Sequential substitutions in a 74-residue minibinder against the flagellar protein FlhE

The target is the flagellar protein FlhE from Tatumella, possibly one domain of it: MNARQLILLLTALLSGPVSAADITVSDRVAGPAVTARGRWVATLPFRISLPLDARIINTGWFYQLTAAAPAGFQAQICRGRDCILTDAARGISRWFNDSHSGEVFYLRFRTESGAVIPPALRVSCAEIQVTYRQSRDRTAGQQSTLRAGTGSPVTSVRRY
The starting minibinder, the first reference, has this sequence: MFDDDFEAYPARYKNDDGEYEPGTLYISKRNRENPVAFFETDDGDLYLAEDITGTFDSAEDAYEAFRDAIAERR

Predicted complex (target, then binder):
């Protein structure tokens, strides 16, 4: 019961609990006119900046129309080419959790081609909220100012 | 507005009436696999450029590969 047990104790100390912090970033933009039928119109990309090793744990959205949604109206929240239906004008999703695409977030909207659309229908406001987690103890290596994320083994191994 | 991580190219988009609308194609430099791209008409309408697919070394290469397909879509 000597060096072997001391090594195991030291290893357990080095493997101490991971400390995580949840950070929420948000952005809000004016949305597009929704008068084109059968085509996806989009918001400008949201200005969301995430650390390269951030772990997304929640994505929330909100949009507002200037009139009641027409029949066949669809709204989706997207990161790059990865999109899901919003189901409602406000909500949250875990779909983008652990996404590492590095692409922009945006909302897109479409009304089916046969719908009756109010003449000035517009998304007056669109908003995103991204909550992400960072870890302080991923490596015993250096730490400059901000903690590395939980799964950042290399500088930029981000699948695009 | 699109930030520095997009490159802008002149382009045309075929509208629902079968006419080509002039505008600007914005191609993301963030992700080379299936880059997201947006088409903004001169009138300020914003559409997704869904034809840009694949892996490219640069946004310019993506534009060169698809500029005519974007213009002739529909």

The site on the target combines two strand residues, Tyr106 and Arg108, with loop segments at Ala36 to Pro45, Gly80 to Arg81 and Ser101 to Val104. It offers a nonpolar patch around Ala42, Leu44, Pro45 and Tyr106, and three positive charges, Arg39, Arg81 and Arg108. In the starting model, the binder's Phe2, Phe6, Phe38 and Leu46 cover parts of the patch. Its Asp16 and Glu50 form salt bridges with the target's Arg39 and Arg108, while the backbone of Asn34, Pro35 and Ile52 hydrogen-bonds to Arg81. Structures and effects alike are computed, not measured: each judgement rests on how a structure prediction model rates the interface. Whether any variant really binds is unknown.

1. The first variant combines F2Q and N34R, both in loops, with F38R in strand 3. In the reference, Phe2 lies against the target's Leu44 and Pro45, Asn34 contacts Arg81 through its backbone and side chain, and Phe38 covers Ala42, Pro45 and Tyr106. The combination is computed to be strongly unfavorable, and the model settles on no reliable placement, so there are no new contacts to read. A likely reason is charge: Arg38 would put a cation in a nonpolar patch, and Arg34 would face the target's own Arg81. The starting design remains the reference.

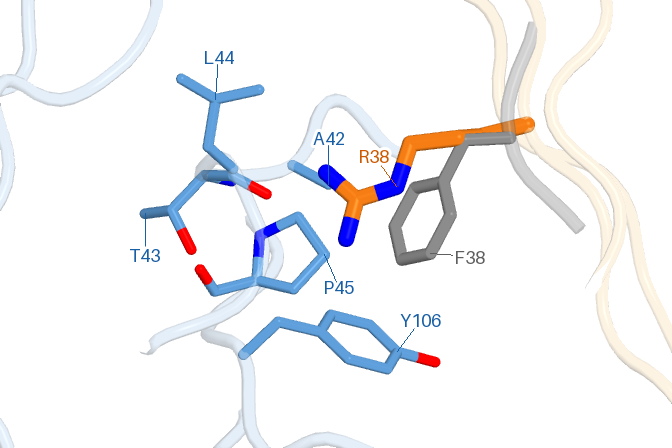
Close-up of F38R laid onto the reference pose, with the old side chain in gray, the new one in orange and the target's Ala42, Thr43, Leu44, Pro45 and Tyr106 in blue. The close-ups each come from a single predicted structure, whose polar contacts are dashed; only those that persist from model to model count as bonds in the text.

2. The next variant carries D45I in strand 4 and I52V in a loop. Asp45 has no lasting contact with the target, whereas the backbone of Ile52 hydrogen-bonds to the target's Arg81. By the model, this variant is more likely to bind, and both substitutions enter the reference. Ile45 just grazes the target's Val41, and Val52 loses the bond to Arg81. Elsewhere, the binder's Val36 gains contact with Arg81, while Phe6 loses Pro45 and Asn31 loses Glu103. Replacing a charge with a nonpolar side chain near Val41 may help, though the two substitutions are not separated.

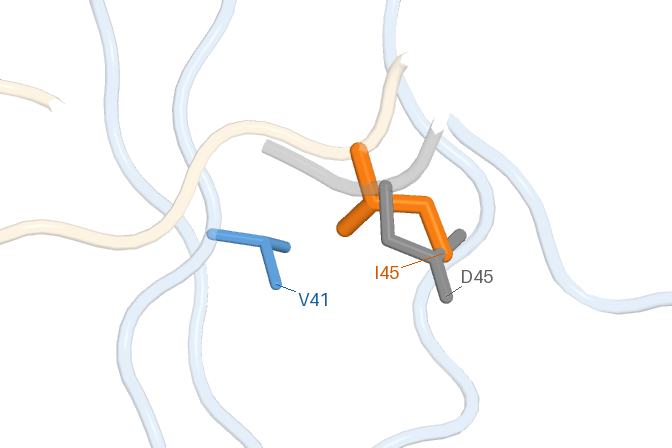
Close-up of D45I, with the target's Val41.

3. Three substitutions follow: Y13D in strand 1, D16E in a loop and Y63L in the helix. Tyr13 hydrogen-bonds to the target's Arg39, Asp16 forms a salt bridge with the same arginine, and Tyr63 has no steady target contact. Together they are predicted to impair binding severely, and the reference is kept. The modelled complex is too uncertain for its contacts to be interpreted. Acids at 13 and 16 should suit a positive arginine, so simple charge does not explain the result, and the three substitutions cannot be told apart.

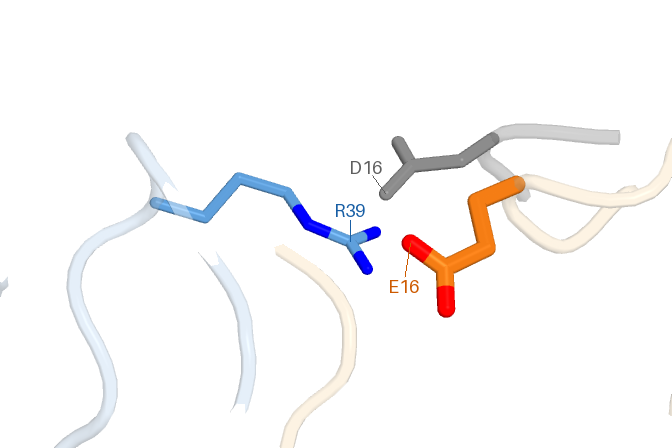
Close-up of D16E laid onto the reference pose, with the target's Arg39.

4. This variant returns to two recently changed positions with I45W in strand 4 and V52N in a loop. Ile45 only grazes the target's Val41, and Val52 makes no steady contact. The pair is computed to be highly unfavorable, and the reference does not change. No dependable pose emerges. Tryptophan is much bulkier than isoleucine and may not be accommodated here, but V52N could equally be responsible.

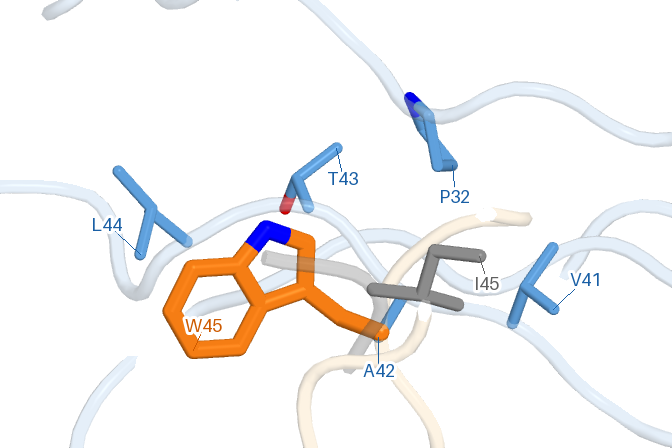
Close-up of I45W, with the target's Pro32, Val41, Ala42, Thr43 and Leu44.

5. Here F6L in strand 1 is joined by D16V in a loop. Phe6 lies against the target's Val104, and Asp16 holds its salt bridge with Arg39. The model makes this variant far less likely to bind, so neither substitution is kept. The binder's placement is again unresolved. Valine has no charge to pair with Arg39, which is a plausible part of the loss; the contribution of the smaller, non-aromatic Leu6 remains open.

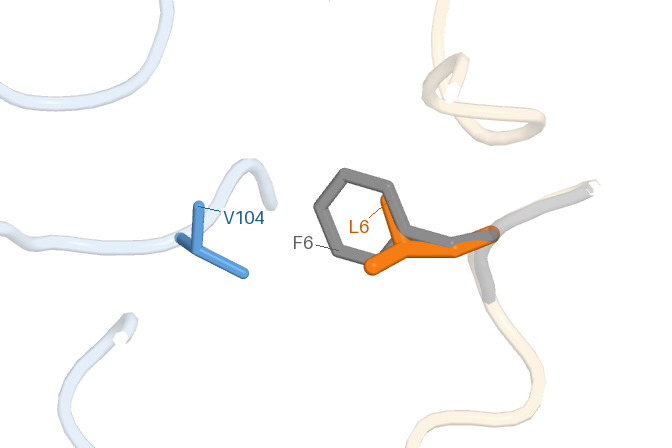
Close-up of F6L laid onto the reference pose, with the target's Val104.

6. The substitutions are D5N and D16E, both in loops, and L48I in strand 4. Asp5 has no steady target contact, Asp16 pairs with the target's Arg39, and Leu48 covers Tyr106 and Arg108. This set is predicted to improve binding, and all three substitutions join the reference. Asn5 still makes no steady contact. The side chain of Glu16 now hydrogen-bonds to the backbone of Arg37. Ile48 pairs backbone to backbone with Trp40 and touches Trp40, Ala42, Tyr106 and Arg108. The binder's Lys14 also gains a backbone hydrogen bond to Arg39, and the side chain of Arg30 gains one to the backbone of Gly102. The wider nonpolar contact of Ile48 is a reasonable explanation, but not an isolated one.

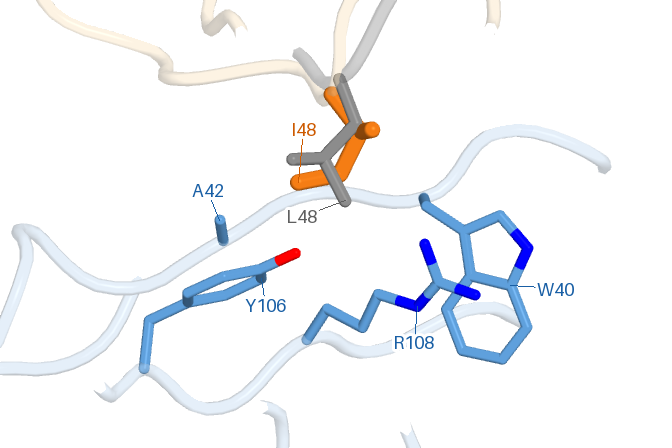
Close-up of L48I, with the target's Trp40, Ala42, Tyr106 and Arg108.

7. N34S in a loop is combined with F38L in strand 3 and I48L in strand 4. The backbone of Asn34 bonds to the target's Arg81. Phe38 covers Ala42, Pro45, Val104 and Tyr106, and Ile48 has the contacts just described. A large loss is computed for this variant, which is unfavorable enough to leave the reference untouched. Its pose cannot be trusted in detail. Leucine at 38 stays nonpolar but gives up the aromatic ring, a possible cause that the other two substitutions obscure.

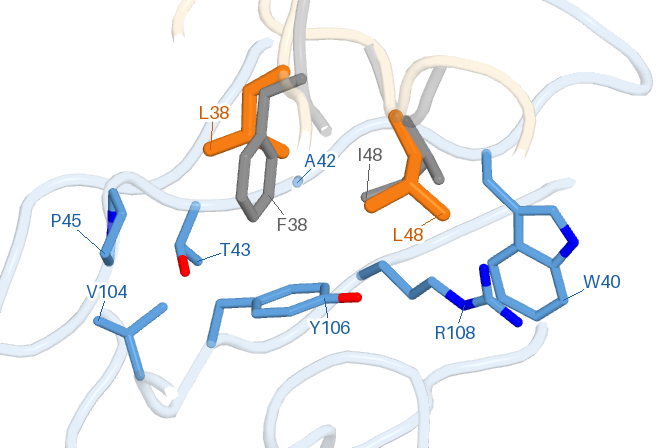
Close-up of I48L and F38L, with the target's Trp40, Ala42, Thr43, Pro45, Val104, Tyr106 and Arg108.

8. I45W in strand 4 is tried again, now with D51E in a loop. Ile45 makes only marginal contact with the target's Val41, and Asp51 has no steady contact. The variant is less likely to bind, by the model, and the reference stays in place. This time the pose is clear: Trp45 rests against the target's Ala33, Thr35 and Ala36, Glu51 still touches nothing steadily, and the binder's Glu16 gains contact with Arg37. The added contacts do not explain the poorer result.

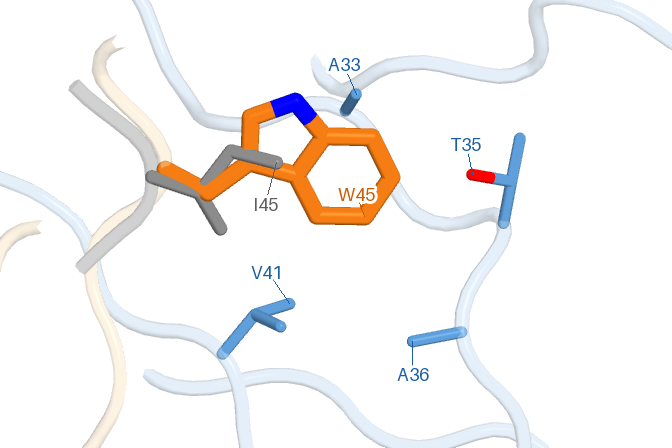
Close-up of I45W, with the target's Ala33, Thr35, Ala36 and Val41.

9. F38L in strand 3 reappears, paired with V52F in a loop. Phe38 covers the target's Ala42, Pro45, Val104 and Tyr106, and the backbone of Val52 now hydrogen-bonds to Arg81. The model predicts that the pair greatly impairs binding, and the reference is retained. It gives no trustworthy arrangement of the two chains. Loss of the aromatic ring at 38 again fits the outcome, although the much larger side chain at 52 may contribute.

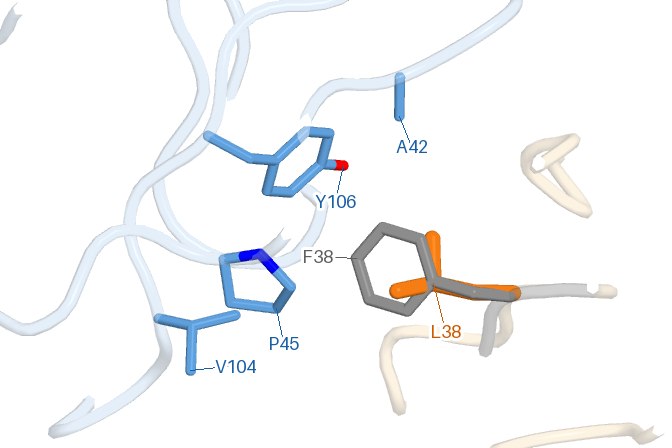
Close-up of F38L laid onto the reference pose, with the target's Ala42, Pro45, Val104 and Tyr106.

10. This variant holds S28T in strand 2 with L46P and I48M in strand 4. Ser28 hydrogen-bonds to the target's Glu103. Leu46 pairs backbone to backbone with Ala42 and covers Ala42 and Leu44, while Ile48 pairs with Trp40 and lies among Trp40, Ala42, Tyr106 and Arg108. The combination is computed to be very unfavorable, so the reference stands. The contacts are not defined well enough to describe. Proline fits poorly within a hydrogen-bonded strand, which makes L46P a strong suspect, though not a proven one.

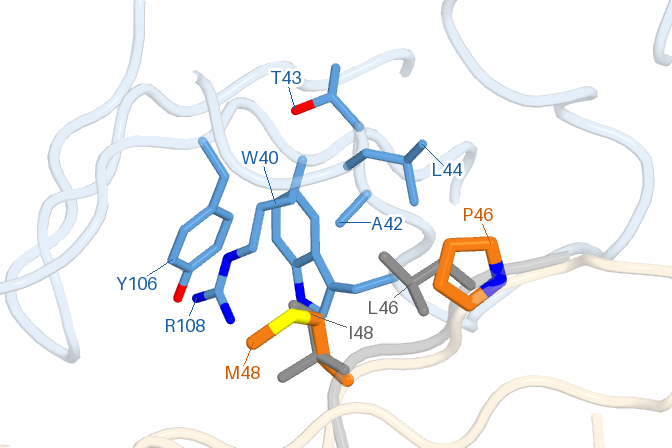
Close-up of I48M and L46P, with the target's Trp40, Ala42, Thr43, Leu44, Tyr106 and Arg108.

11. The substitutions are K14D in strand 1 and Y47K in strand 4. Lys14 uses its backbone to hydrogen-bond to the target's Arg39, and Tyr47 lies against Arg39 and Val41. By the model, the variant is much less likely to bind, and the reference is unchanged. The prediction does not fix the binder on the site. Lys47 would bring a positive charge close to Arg39, so repulsion is a reasonable inference, with K14D as a second possible cause.

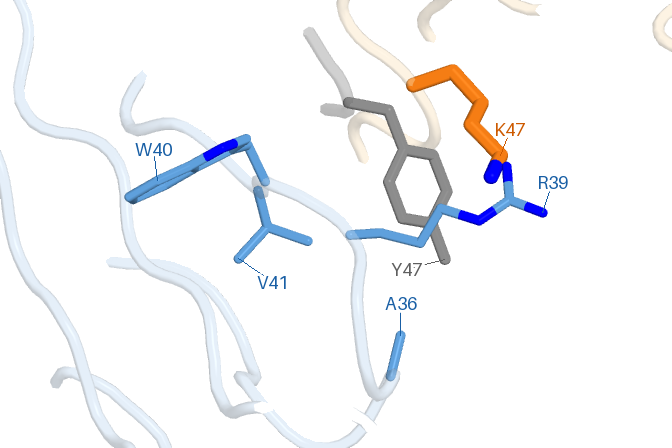
Close-up of Y47K laid onto the reference pose, with the target's Ala36, Arg39, Trp40 and Val41.

12. Y13D in strand 1 returns, this time with R67K in the helix. Tyr13 lies against the target's Arg39, and Arg67 has no steady target contact. The pair is predicted to improve binding, and both substitutions pass into the reference. Asp13 forms a salt bridge with Arg39, the binder's Glu16 gains another to the same residue, and Lys67 remains without steady contact. Opposite charges around Arg39 offer a likely reason, though R67K has not been tested apart.

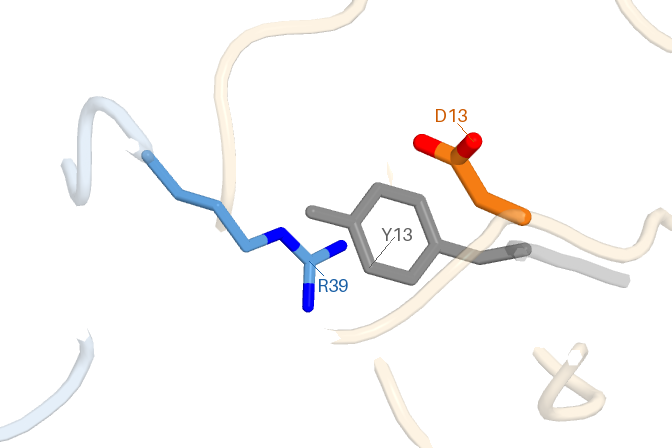
Close-up of Y13D, with the target's Arg39.

13. R32H in a loop accompanies Y47F in strand 4. Arg32 makes no steady target contact; Tyr47 lies against the target's Arg39 and Val41. The variant is computed to be strongly unfavorable, and the reference is not replaced. The binder shifts on the site. Phe47 has only slight contact with Trp40 and Val41, His32 has none that lasts, and the binder's Glu16 loses both Ala36 and its salt bridge with Arg39. The hydrogen bond from Ser28 to Glu103 also disappears. Tyrosine's polar hydroxyl may matter here, since phenylalanine keeps the ring.

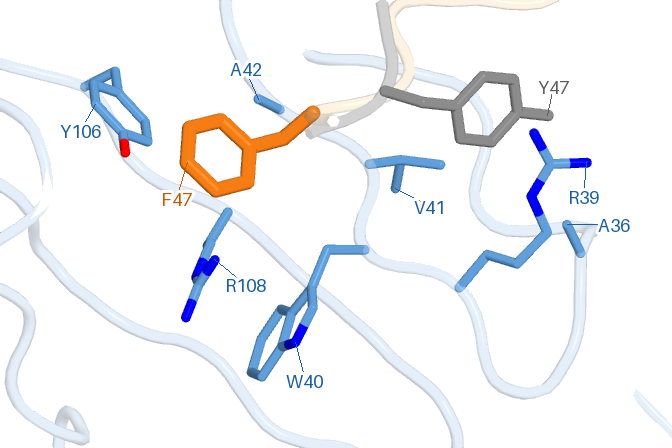
Close-up of Y47F, with the target's Ala36, Arg39, Trp40, Val41, Ala42, Tyr106 and Arg108.

14. Two nonpolar residues are replaced by polar ones: V36T in a loop and F38N in strand 3. Val36 touches the target's Gly80 and Tyr106, and Phe38 covers Ala42, Pro45 and Tyr106. Binding is predicted to be severely impaired, and the reference remains as before. No well-supported pose is available. Asparagine is a poor match for the nonpolar surface that Phe38 covers, which probably contributes; the share due to V36T is unknown.

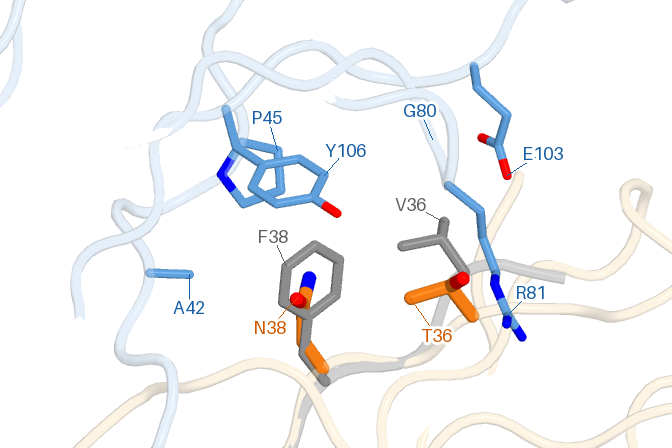
Close-up of F38N and V36T laid onto the reference pose, with the target's Ala42, Pro45, Gly80, Arg81, Glu103 and Tyr106.

15. M1F in a loop is joined by Y47L in strand 4. Met1 makes slight contact with the target's Leu44, while Tyr47 lies against Arg39 and Val41. The model rates this variant as far less likely to bind, and the reference is kept. The binder adopts a different pose, in which neither Phe1 nor Leu47 has a steady target contact. Leucine lacks both the ring and the hydroxyl of tyrosine, a possible reason for the change, but M1F is not excluded.

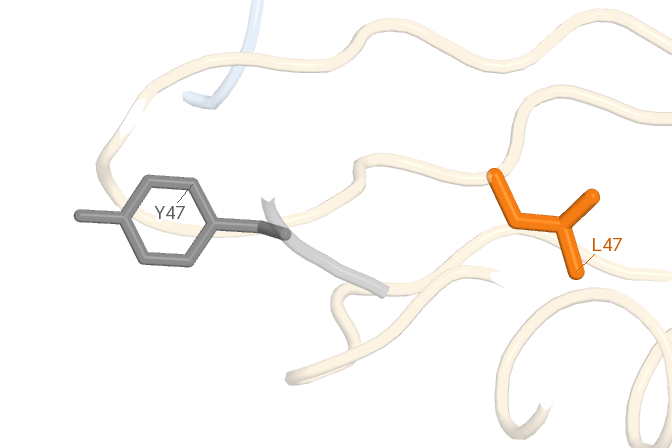
Close-up of Y47L, with the old binder laid onto the new pose; no target residue is close enough to be drawn.

16. E21A in strand 2 is combined with Y47S in strand 4. Glu21 forms a salt bridge with the target's Arg39, and Tyr47 lies against Arg39 and Val41. The variant is computed to be highly unfavorable, leaving the reference as it is. Ala21 makes no steady contact, and Ser47 only brushes Trp40, Val41 and Ala42. The binder's Glu16 also loses its salt bridge with Arg39, while Asn34 gains a hydrogen bond to Arg81. Lost charge pairing at Arg39 probably weighs against the variant, alongside the much smaller side chain at 47.

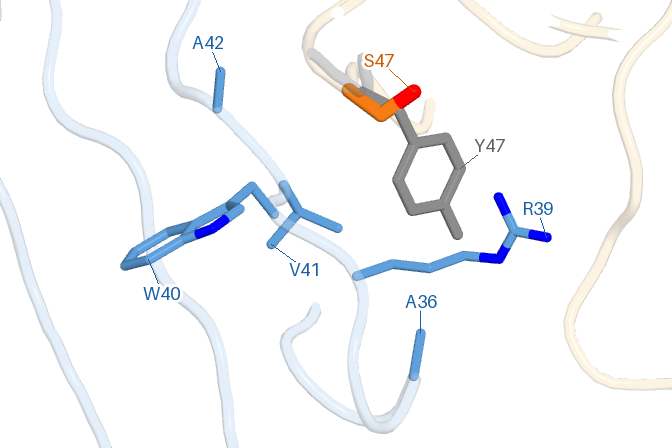
Close-up of Y47S, with the target's Ala36, Arg39, Trp40, Val41 and Ala42.

17. The substitutions are F39Q in strand 3, L46F in strand 4 and V52I in a loop, the last restoring the starting residue. Phe39 lightly touches the target's Arg39. Leu46 pairs with the backbone of Ala42 and covers Leu44, and the backbone of Val52 bonds to Arg81. Together they are predicted to impair binding greatly, so the reference persists. The new contacts cannot be assigned with confidence. Phenylalanine may be too large at 46, but the three effects are not separated.

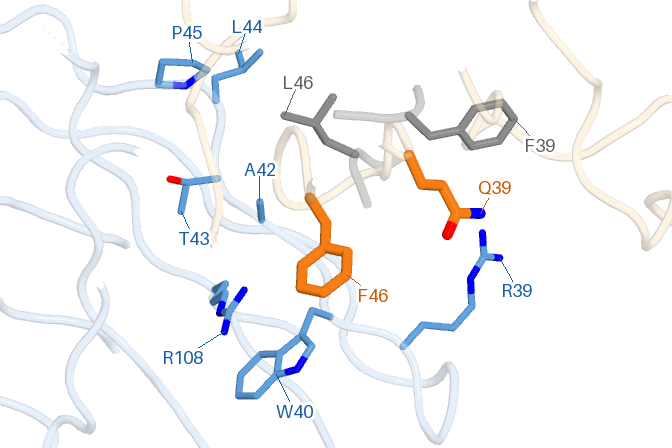
Close-up of L46F and F39Q laid onto the reference pose, with the target's Arg39, Trp40, Ala42, Thr43, Leu44, Pro45 and Arg108.

18. E16D and N34R both lie in loops. Glu16 touches the target's Ala36 and forms a salt bridge with Arg39, and Asn34 lies against Arg81. The variant is much less likely to bind, by the model, and the reference holds. Asp16 has only faint contact with Ala36 and Arg39. Arg34 forms a backbone hydrogen bond to Arg81 and lies against it, but the two like charges sit close together. The binder's Phe6 regains Pro45. Repulsion at Arg81 is a likely cause, perhaps added to the weakened contact at 16.

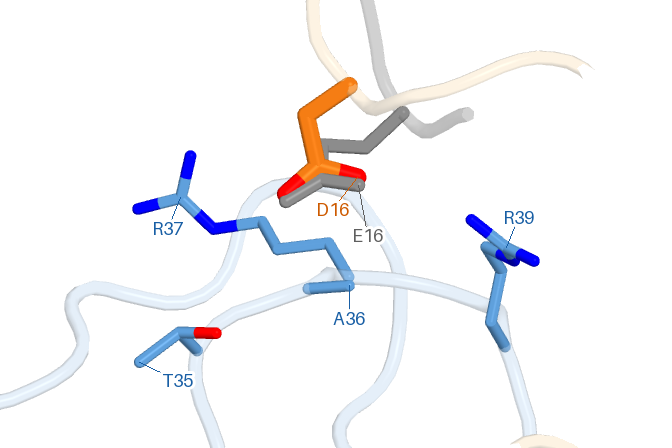
Close-up of E16D, with the target's Thr35, Ala36, Arg37 and Arg39.

The best design overall is therefore the reference established by the variant with Y13D and R67K. It differs from the start by D5N, Y13D, D16E, D45I, L48I, I52V and R67K, and is computed to be far more favorable than the starting design: MFDDNFEAYPARDKNEDGEYEPGTLYISKRNRENPVAFFETDDGILYIAEDVTGTFDSAEDAYEAFKDAIAERR

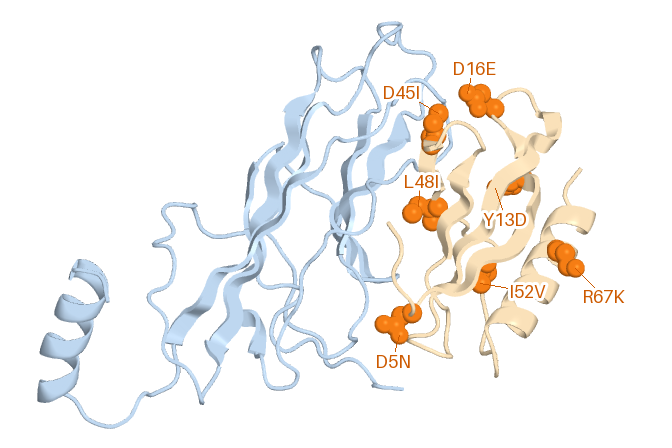
The whole final complex, with the target in pale blue, the binder in pale orange and the side chains that differ from the start as orange spheres.

What this target wants from a binder, so far as the predictions show, begins with negative charge around its Arg39. In the final model, the binder's Asp13, Glu16 and Glu21 all pair with that arginine. The evidence has limits: Y13D and D16E also occur together in an unfavorable variant with Y63L, and the losses of charge at 16 and 21 were each tested with another substitution.

The nonpolar patch favors phenylalanine at binder position 38; arginine, leucine and asparagine all appear there only in unfavorable combinations. Strand 4 carries much of the remaining interface. The predictions favor leucine at 46 over proline or phenylalanine, and isoleucine at 48 over leucine or methionine. Tyrosine at 47 is favored over lysine, phenylalanine, leucine and serine, which suggests a need for both an aromatic ring and a polar end. At 45, isoleucine accompanies a gain and tryptophan two losses, despite the larger residue's extra contacts in one of them. None of these substitutions was tested alone.

Near the target's Arg81, the predictions advise against arginine at binder position 34, where both variants carrying it do badly. Asparagine is the residue retained. Position 52 can reach Arg81 through its backbone, and valine is retained there, but its side-chain preference is unresolved. Glu50, which pairs with the target's Arg108, was never varied; keeping it is sensible on charge grounds, not a tested lesson. Overall, the predictions favor acids facing Arg39, well-fitted nonpolar side chains over the patch, and no added positive charge beside the target's arginines.